# Fitting a minibinder to the surface of HPr

A binder for this site on the phosphocarrier protein HPr, from an unclassified Streptomyces, faced a mixed chemical problem. Greasy leucine and methionine side chains lay among serines, backbone polar groups and charged arginines, and covering one kind of surface risked burying the other without a partner.

Target sequence: MPERHATVLCSQGLHARPAAAFARAAAETSHRITVRRTDGNPVSGSSTLMLMSLGLKEGEQVVLASDDETAGPALDHLAALLATELDGQ

Starting minibinder, 89 residues: MSSSSSLDELLKMLEEMVEDGELDEEVFELFREFLRSFFESYRDRGDEEGRKEAERLLRRLIKSLKEDYKKYPDDYREALKEDIERLRR

The two are predicted to dock like this:
């Protein structure tokens, strides 16, 4: 079960707009992507509301995962997105 | 099984916000649609532990709406519409 650790670098945290951008990217991978806080339970990476529910702020770490052994490149891409503002800029 | 009682509790929280003028009725109806579809998806998968954790996160998100909704009302509306569409697939 591949995993990637990432840090949220969105300056306002993973609020509605960046969460929506991430969820769209995750849905487009065709892998089942999950996101969790380091000591929390996972939520669907393609649900904007559930991503927002994690309350992730700038500088906080998450774990991205999939039950698909081939998802490594998709997870790398998604992790890199978290290092951006994710609001179309 | 506690899915219906959990949904009723979350909807009651949202109804109180509508009555207090803190959430508009259109967004309330979108939340209701999202919550119904969301809990139905967990029932279909039989993932009770995941559903309980998602419920806790949703309760936290809904509590935060009192402060956050006014800042980003259009973003919440768009997020709800997208999540509902993804759940219907």
């Amino acid at each position: 079960m591949p995993e990637r650790h990432a840090t949220v670098l969105c300056s306002q945290g993973l609020h509605a707009r960046p969460a929506a951008a991430f969820a769209r990217a995750a849905a487009e991978t065709s892998h089942r992507i999950t996101v969790r806080r380091t000591d929390g339970n996972p939520v669907s990476g393609s649900s904007t509301l559930m991503l927002m529910s994690l309350g992730l702020k700038e500088g906080e770490q998450v774990v991205l995962a999939s039950d698909d052994e081939t998802a490594g490149p998709a997870l790398d891409h998604l992790a890199a997105l978290l290092a951006t503002e994710l609001d179309g800029q | 099984m506690s899915s219906s009682s959990s949904l009723d509790e979350l909807l009651k929280m949202l109804e109180e916000m509508v009555e207090d003028g803190e959430l508009d009725e259109e967004v309330f109806e979108l939340f209701r649609e999202f919550l119904r579809s969301f809990f139905e998806s967990y029932r279909d998968r039989g993932d009770e532990e995941g559903r309980k954790e998602a419920e806790r996160l949703l309760r936290r998100l809904i509590k935060s709406l009192k402060e956050d909704y006014k800042k980003y009302p259009d973003d919440y509306r768009e997020a709800l519409k997208e999540d509902i569409e993804r759940l219907r697939r």

All structures and outcomes here were computed, and none was confirmed by experiment. Each mutant was built from the best binder so far, called the template, and compared with it.

At the start, binder F31, F34, F38, L57, L58, L61, Y76 and L80 covered the target's helical stretch from L49 to L54. Binder D83 and R86 hydrogen-bonded around target S46 to L49, while binder D75 and E82 formed salt bridges with target R17 and R24, respectively.

## L57->R/I62->L

In the binder's third helix, L57 lay against target M50, S53 and L54, while I62 had no steady contact. Introduced together, L57->R/I62->L compromised the predicted affinity. R57 hydrogen-bonded to the backbone of target N41 but left M50, and binder R60 lost its bonds to the backbone of target S53 and L54. The new polar contact probably did not repay those losses.

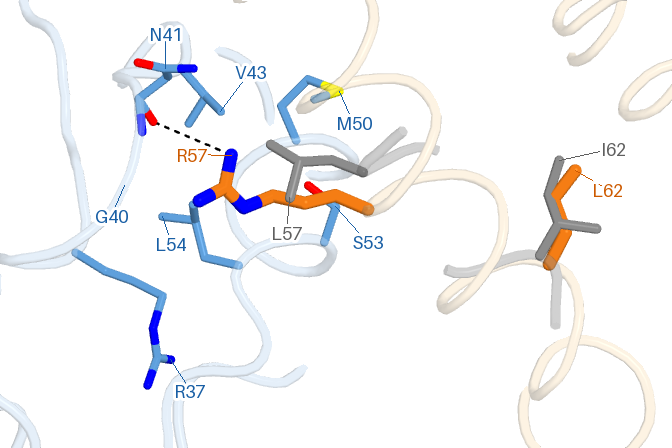
L57->R/I62->L near target N41, M50, S53 and L54, with old side chains gray, new ones orange and target residues blue. In every panel, a dashed line is a polar contact in that particular model; a bond that most other predictions lack is treated as absent in the text.

## L57->R/D75->E

This mutant paired the same replacement of L57 with a longer acid at binder D75, which touched target A16 and paired with R17. Its predicted affinity decreased. E75 kept the salt bridge, but R57 touched only target S53, and binder R60 again lost its backbone bonds, making position 57 the likelier cause.

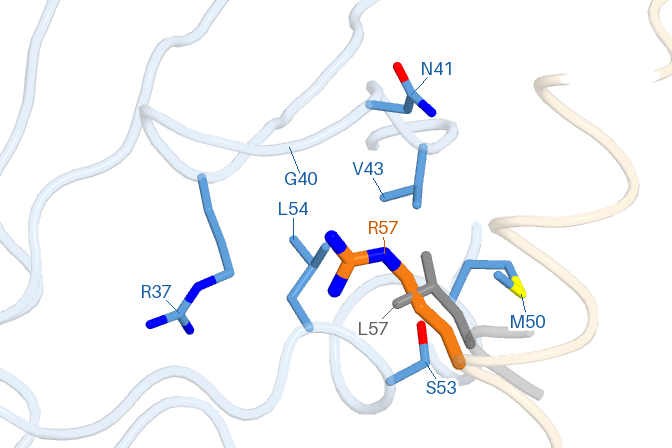
L57->R beside target M50, S53 and L54.

## S4->D/E78->R

Neither S4, in a loop near the binder's amino terminus, nor E78, in its fourth helix, touched the target steadily. Set against the template, the mutant came out ahead in predicted affinity and replaced it. The new residues made no steady contacts either, but binder D68 and Y72 now met target H15, D68 through a hydrogen bond. The contacts did not explain how either mutation brought this about.

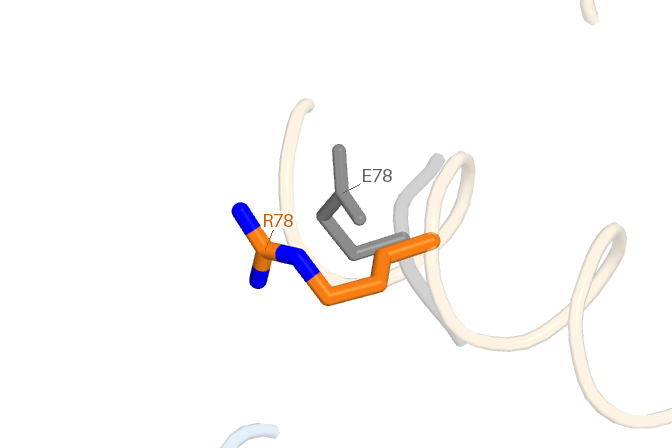
E78->R, with no target residue near enough to be drawn.

## F38->L/D75->E

F38, in the binder's second helix, rested on target M50, and D75 met target A16 and R17. With F38->L/D75->E, predicted binding went up, and both mutations were carried forward. L38 only grazed M50, E75 lay along R17 with the salt bridge intact, and binder F31 gained contact with target L49. Glutamate's extra reach or leucine's smaller bulk may have let the helices settle better, but their contributions could not be separated.

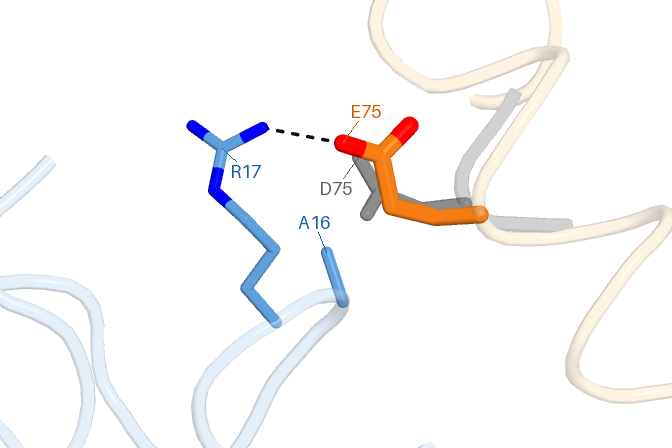
D75->E beside target A16 and R17.

## L57->R/S64->A

L57 still spanned target M50, S53 and L54, whereas S64, farther along the same helix, had no steady partner. Given these mutations, predicted binding dropped sharply. R57 left M50, binder L61 slipped off target S53, and binder D83 lost its packing against target L49. Putting a charge in place of a hydrophobic contact probably hurt, though A64, which made no steady contact, could have contributed.

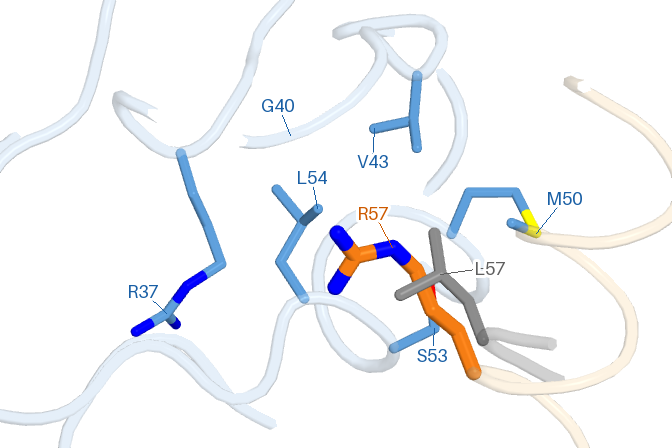
L57->R near target V43, M50, S53 and L54.

## L57->R/R60->N

Here the replacement of L57 came with a shorter side chain at binder R60, which by now only brushed target S53 and L54. The pair severely compromised the predicted affinity. R57 reached target V43 and the N41 backbone at the expense of M50, N60 held no contact, and binder L61 left S53. Arginine again seemed a poor substitute on this largely nonpolar patch.

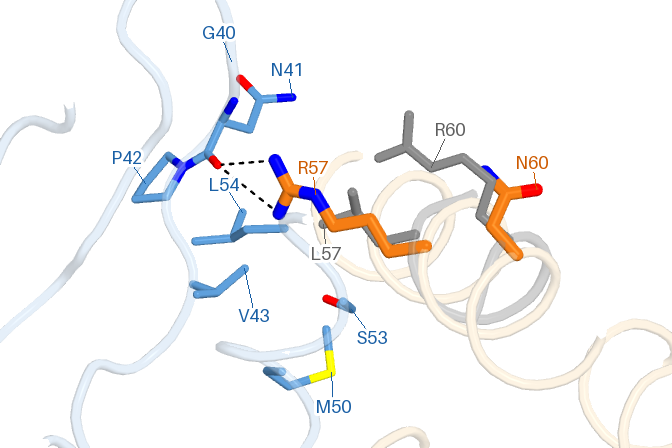
L57->R/R60->N near target N41, V43, M50, S53 and L54.

## Y76->F/R86->E

In the binder's fourth helix, Y76 touched target L49 and M52, and R86 hydrogen-bonded to the backbone of target S46. The mutant's predicted affinity decreased greatly. F76 kept M52 but lost L49, and binder Y72 left target H15. E86 still hydrogen-bonded to S46, so having a bond there was not enough. Either the missing tyrosine hydroxyl or the reversed charge could have been responsible.

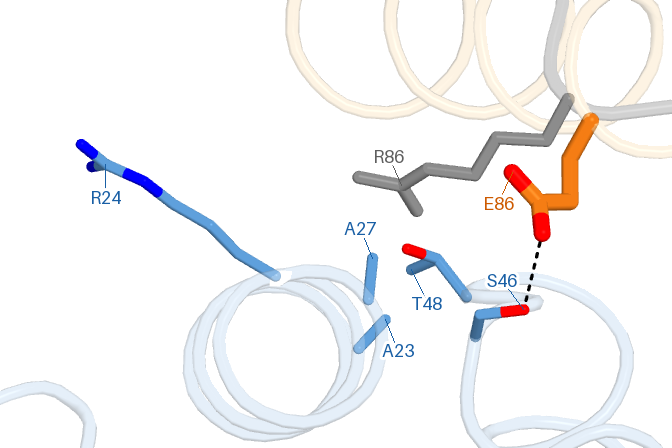
R86->E near target R24, S46 and T48.

## K12->R/L57->R

K12, in the binder's first helix, made no steady target contact, unlike L57 on target M50, S53 and L54. Against the template, this mutant came out behind in predicted affinity. R12 also stayed clear of the target, while R57 gave up M50 and binder L61 lost target S53. With so conservative a partner mutation, the result pointed toward the loss of leucine.

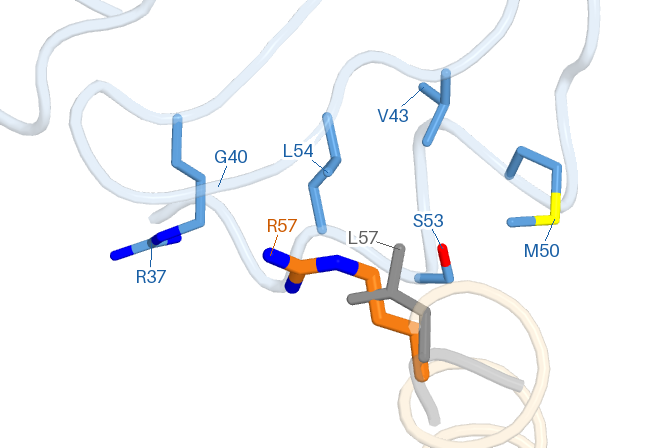
L57->R alongside target M50, S53 and L54.

## F34->M/L57->F

Binder F34 covered target L49 and M50, next to L57 on target M50, S53 and L54. With both replaced, predicted binding went down steeply. The complex could not be modelled with confidence, so no new contacts could be assigned. Both substitutes were hydrophobic, suggesting that shape mattered too.

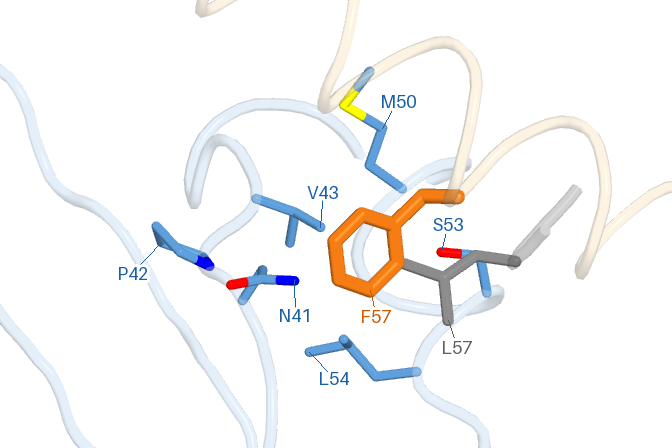
L57->F near target V43, M50, S53 and L54.

## R60->N/L80->I

Binder R60 skimmed target S53 and L54, and L80, in the fourth helix, sat against target L49. Given this pair, predicted binding dropped. N60 had no steady contact, and although I80 still touched L49, binder F31 no longer did. Isoleucine branches closer to the backbone and may have disturbed the packing around L49, but the loss of R60 could also have mattered.

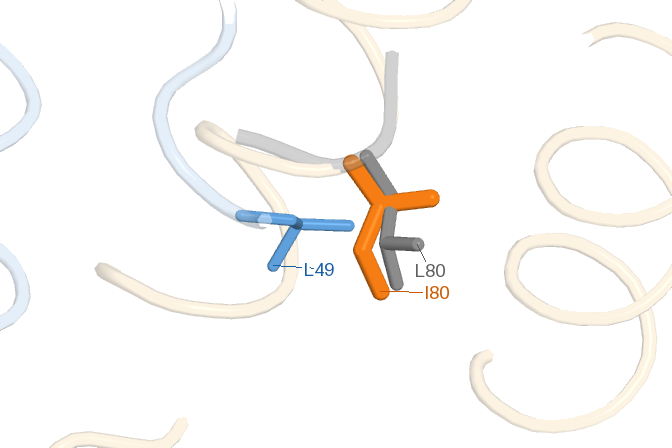
L80->I beside target L49.

## L58->M/S64->A

In the binder's third helix, L58 touched target M50, while S64 had no steady contact. Introducing L58->M/S64->A gave a much weaker predicted affinity and no reliable binding geometry. Flexible methionine may have supported M50 less well than leucine. However, both mutants carrying S64->A had now fared very poorly, so the blame remained uncertain.

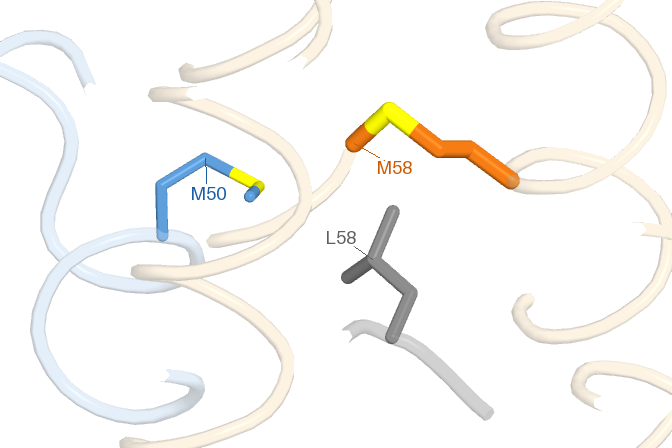
L58->M near target M50, with the mutant laid onto the template's pose.

## D83->Y/R86->H

Binder D83 hydrogen-bonded to target S47 and the backbone of T48 and L49, while binder R86 bonded to the backbone of target S46. The mutant's predicted affinity decreased drastically, and its placement on the target was uncertain. A small carboxylate suits the exposed backbone NH groups at the start of a helix, a role that tyrosine probably could not fill. H86 may have added to the loss.

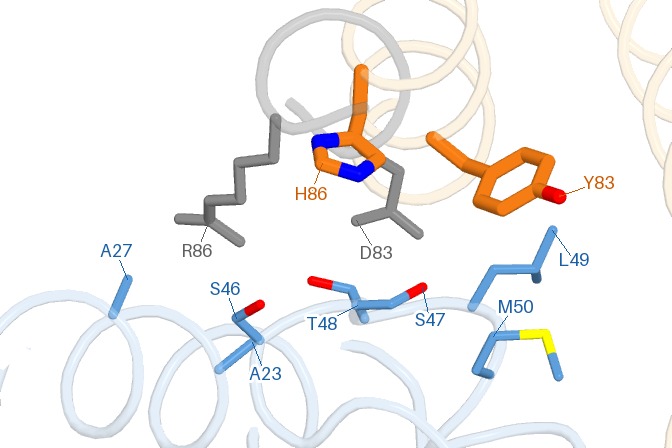
D83->Y/R86->H near target S46, S47, T48 and L49.

## D68->Y/R86->M

D68, in the binder's third helix, hydrogen-bonded to target H15, and R86 to target S46. Set against the template, the mutant came out far behind in predicted affinity. Y68 touched H15 without the hydrogen bond, M86 hardly reached S46, and binder E82 lost its salt bridge to target R24. Nonpolar bulk apparently failed to replace these polar links.

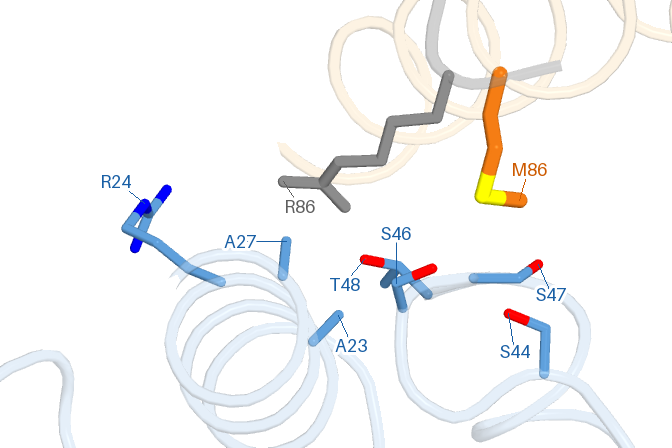
R86->M near target R24, S46 and S47.

## A54->Q/L61->F

Along the binder's third helix, A54 lightly touched target M50, and L61 lay on target M52 and S53. With both enlarged, predicted binding went down substantially. Q54 hydrogen-bonded to S53 and F61 additionally reached target L49, but binder L57 lost target M50 and L54. The added bulk probably displaced an existing fit.

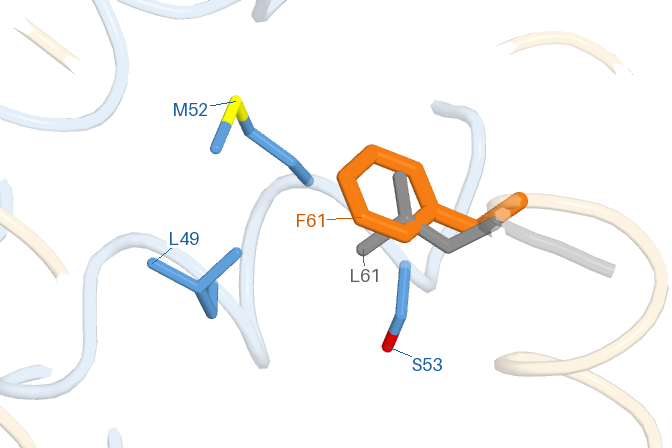
L61->F beside target L49, M52 and S53.

## L58->A/A79->S

Binder L58 contacted target M50, and A79, in the fourth helix, contacted target T48. Given these mutations, predicted binding dropped heavily. A58 no longer reached the target, while S79 touched T48 and L49. Binder L57 lost target L54, binder L61 shifted from target M52 to L49, and the salt bridge to target R24 broke. Trimming leucine may have removed a support, although serine also brought a hydroxyl near hydrophobic surface.

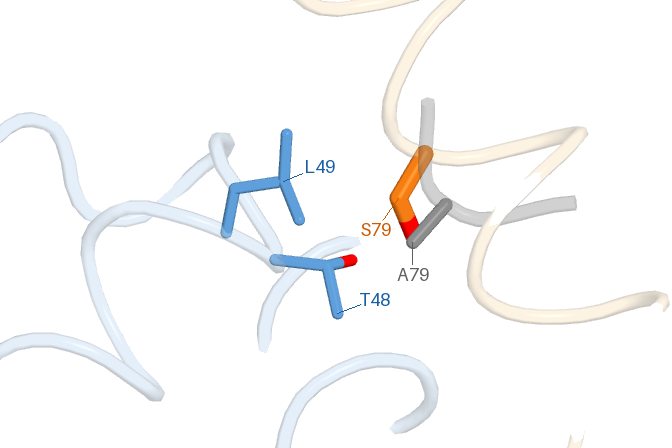
A79->S beside target T48 and L49.

## L38->A/D83->F

Binder L38 only grazed target M50, whereas D83 held the hydrogen bonds to target S47, T48 and L49. Together, L38->A/D83->F severely compromised the predicted affinity, leaving no trustworthy model of the complex. Phenylalanine cannot supply those bonds, and the parallel with D83->Y implicated position 83, though A38 might also have loosened the binder's core.

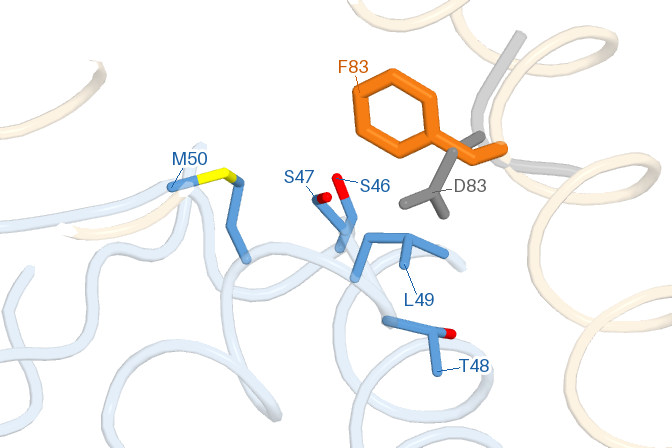
L38->A/D83->F laid onto the template's pose, showing position 83 near target S47, T48 and L49.

## E53->N/E82->W

E53, in the binder's third helix, touched target N41, and E82, in the fourth, formed a salt bridge with target R24. The mutant's predicted affinity increased, and it became the template. N53 kept N41 and hydrogen-bonded to the backbone of target P42. W82 lay against target R24 and A27 and bonded to the S46 backbone, which binder R86 relinquished. Tryptophan's broad ring and NH donor may have outweighed an exposed salt bridge, but N53 could share the credit.

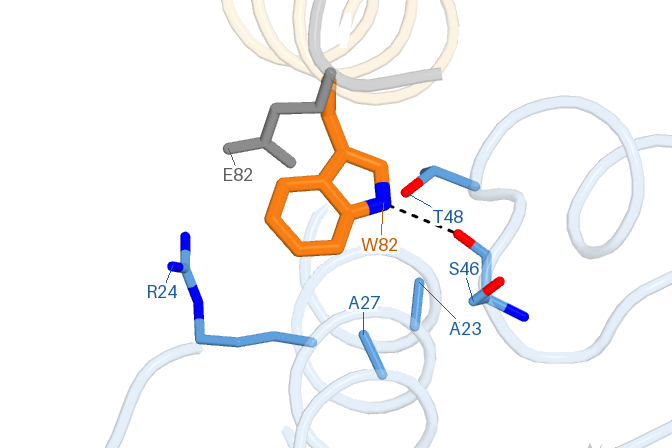
E82->W near target R24, A27 and S46.

## L38->F/L57->Q

Binder L38 was at the fringe of target M50, while L57 covered target M50, S53 and L54. Against the template, this mutant came out far behind in predicted affinity. F38 and Q57 both touched M50, but Q57 traded S53 and L54 for target V43, and binder D68 lost target H15. Reaching M50 was evidently insufficient, and leucine's fit across the whole patch probably mattered, although restoring F38 may also have cost something.

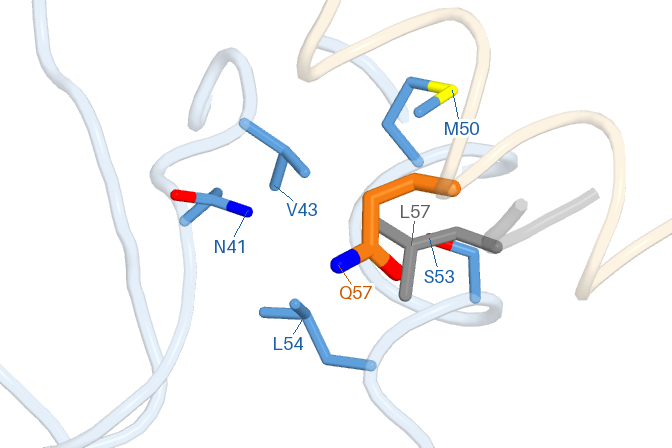
L57->Q near target V43, M50, S53 and L54.

## The resulting binder

The best design carried S4->D/F38->L/E53->N/D75->E/E78->R/E82->W. Its predicted binding was far better than that of the starting binder, and its interface was modelled with confidence.

Final sequence: MSSDSSLDELLKMLEEMVEDGELDEEVFELFREFLRSLFESYRDRGDEEGRKNAERLLRRLIKSLKEDYKKYPDEYRRALKWDIERLRR

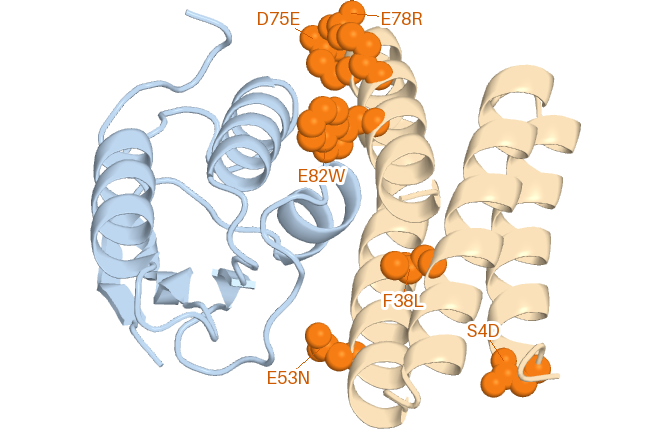
The final complex, with the target pale blue, the binder pale orange and side chains that differ from the start as orange spheres.

## What the predictions favored

The predictions favored a close hydrophobic fit over target L49 to L54, supplied by binder F31, F34, L57, L58, L61, Y76 and L80, with small alanines at 54 and 79. Beside it, they favored aspartate at binder position 83, bonding to target S47 and the T48 and L49 backbone, and arginine at 86 against target S46.

At the rim, the preferred design had binder D68 hydrogen-bonded to target H15 with binder Y72 alongside, and binder E75 against target A16 and R17. It also placed a short amide, N53, at target N41 and P42, and an aromatic hydrogen-bond donor, W82, at target R24, A27 and S46.

The predictions argued against charged, polar or aromatic replacements for binder L57, aromatic rings in place of D83, and resizing the side chains over target M50 to S53 at binder positions 54, 58 and 61. Because every mutant carried two mutations, these preferences remained inferences, best supported where different pairings agreed, as at positions 57 and 83.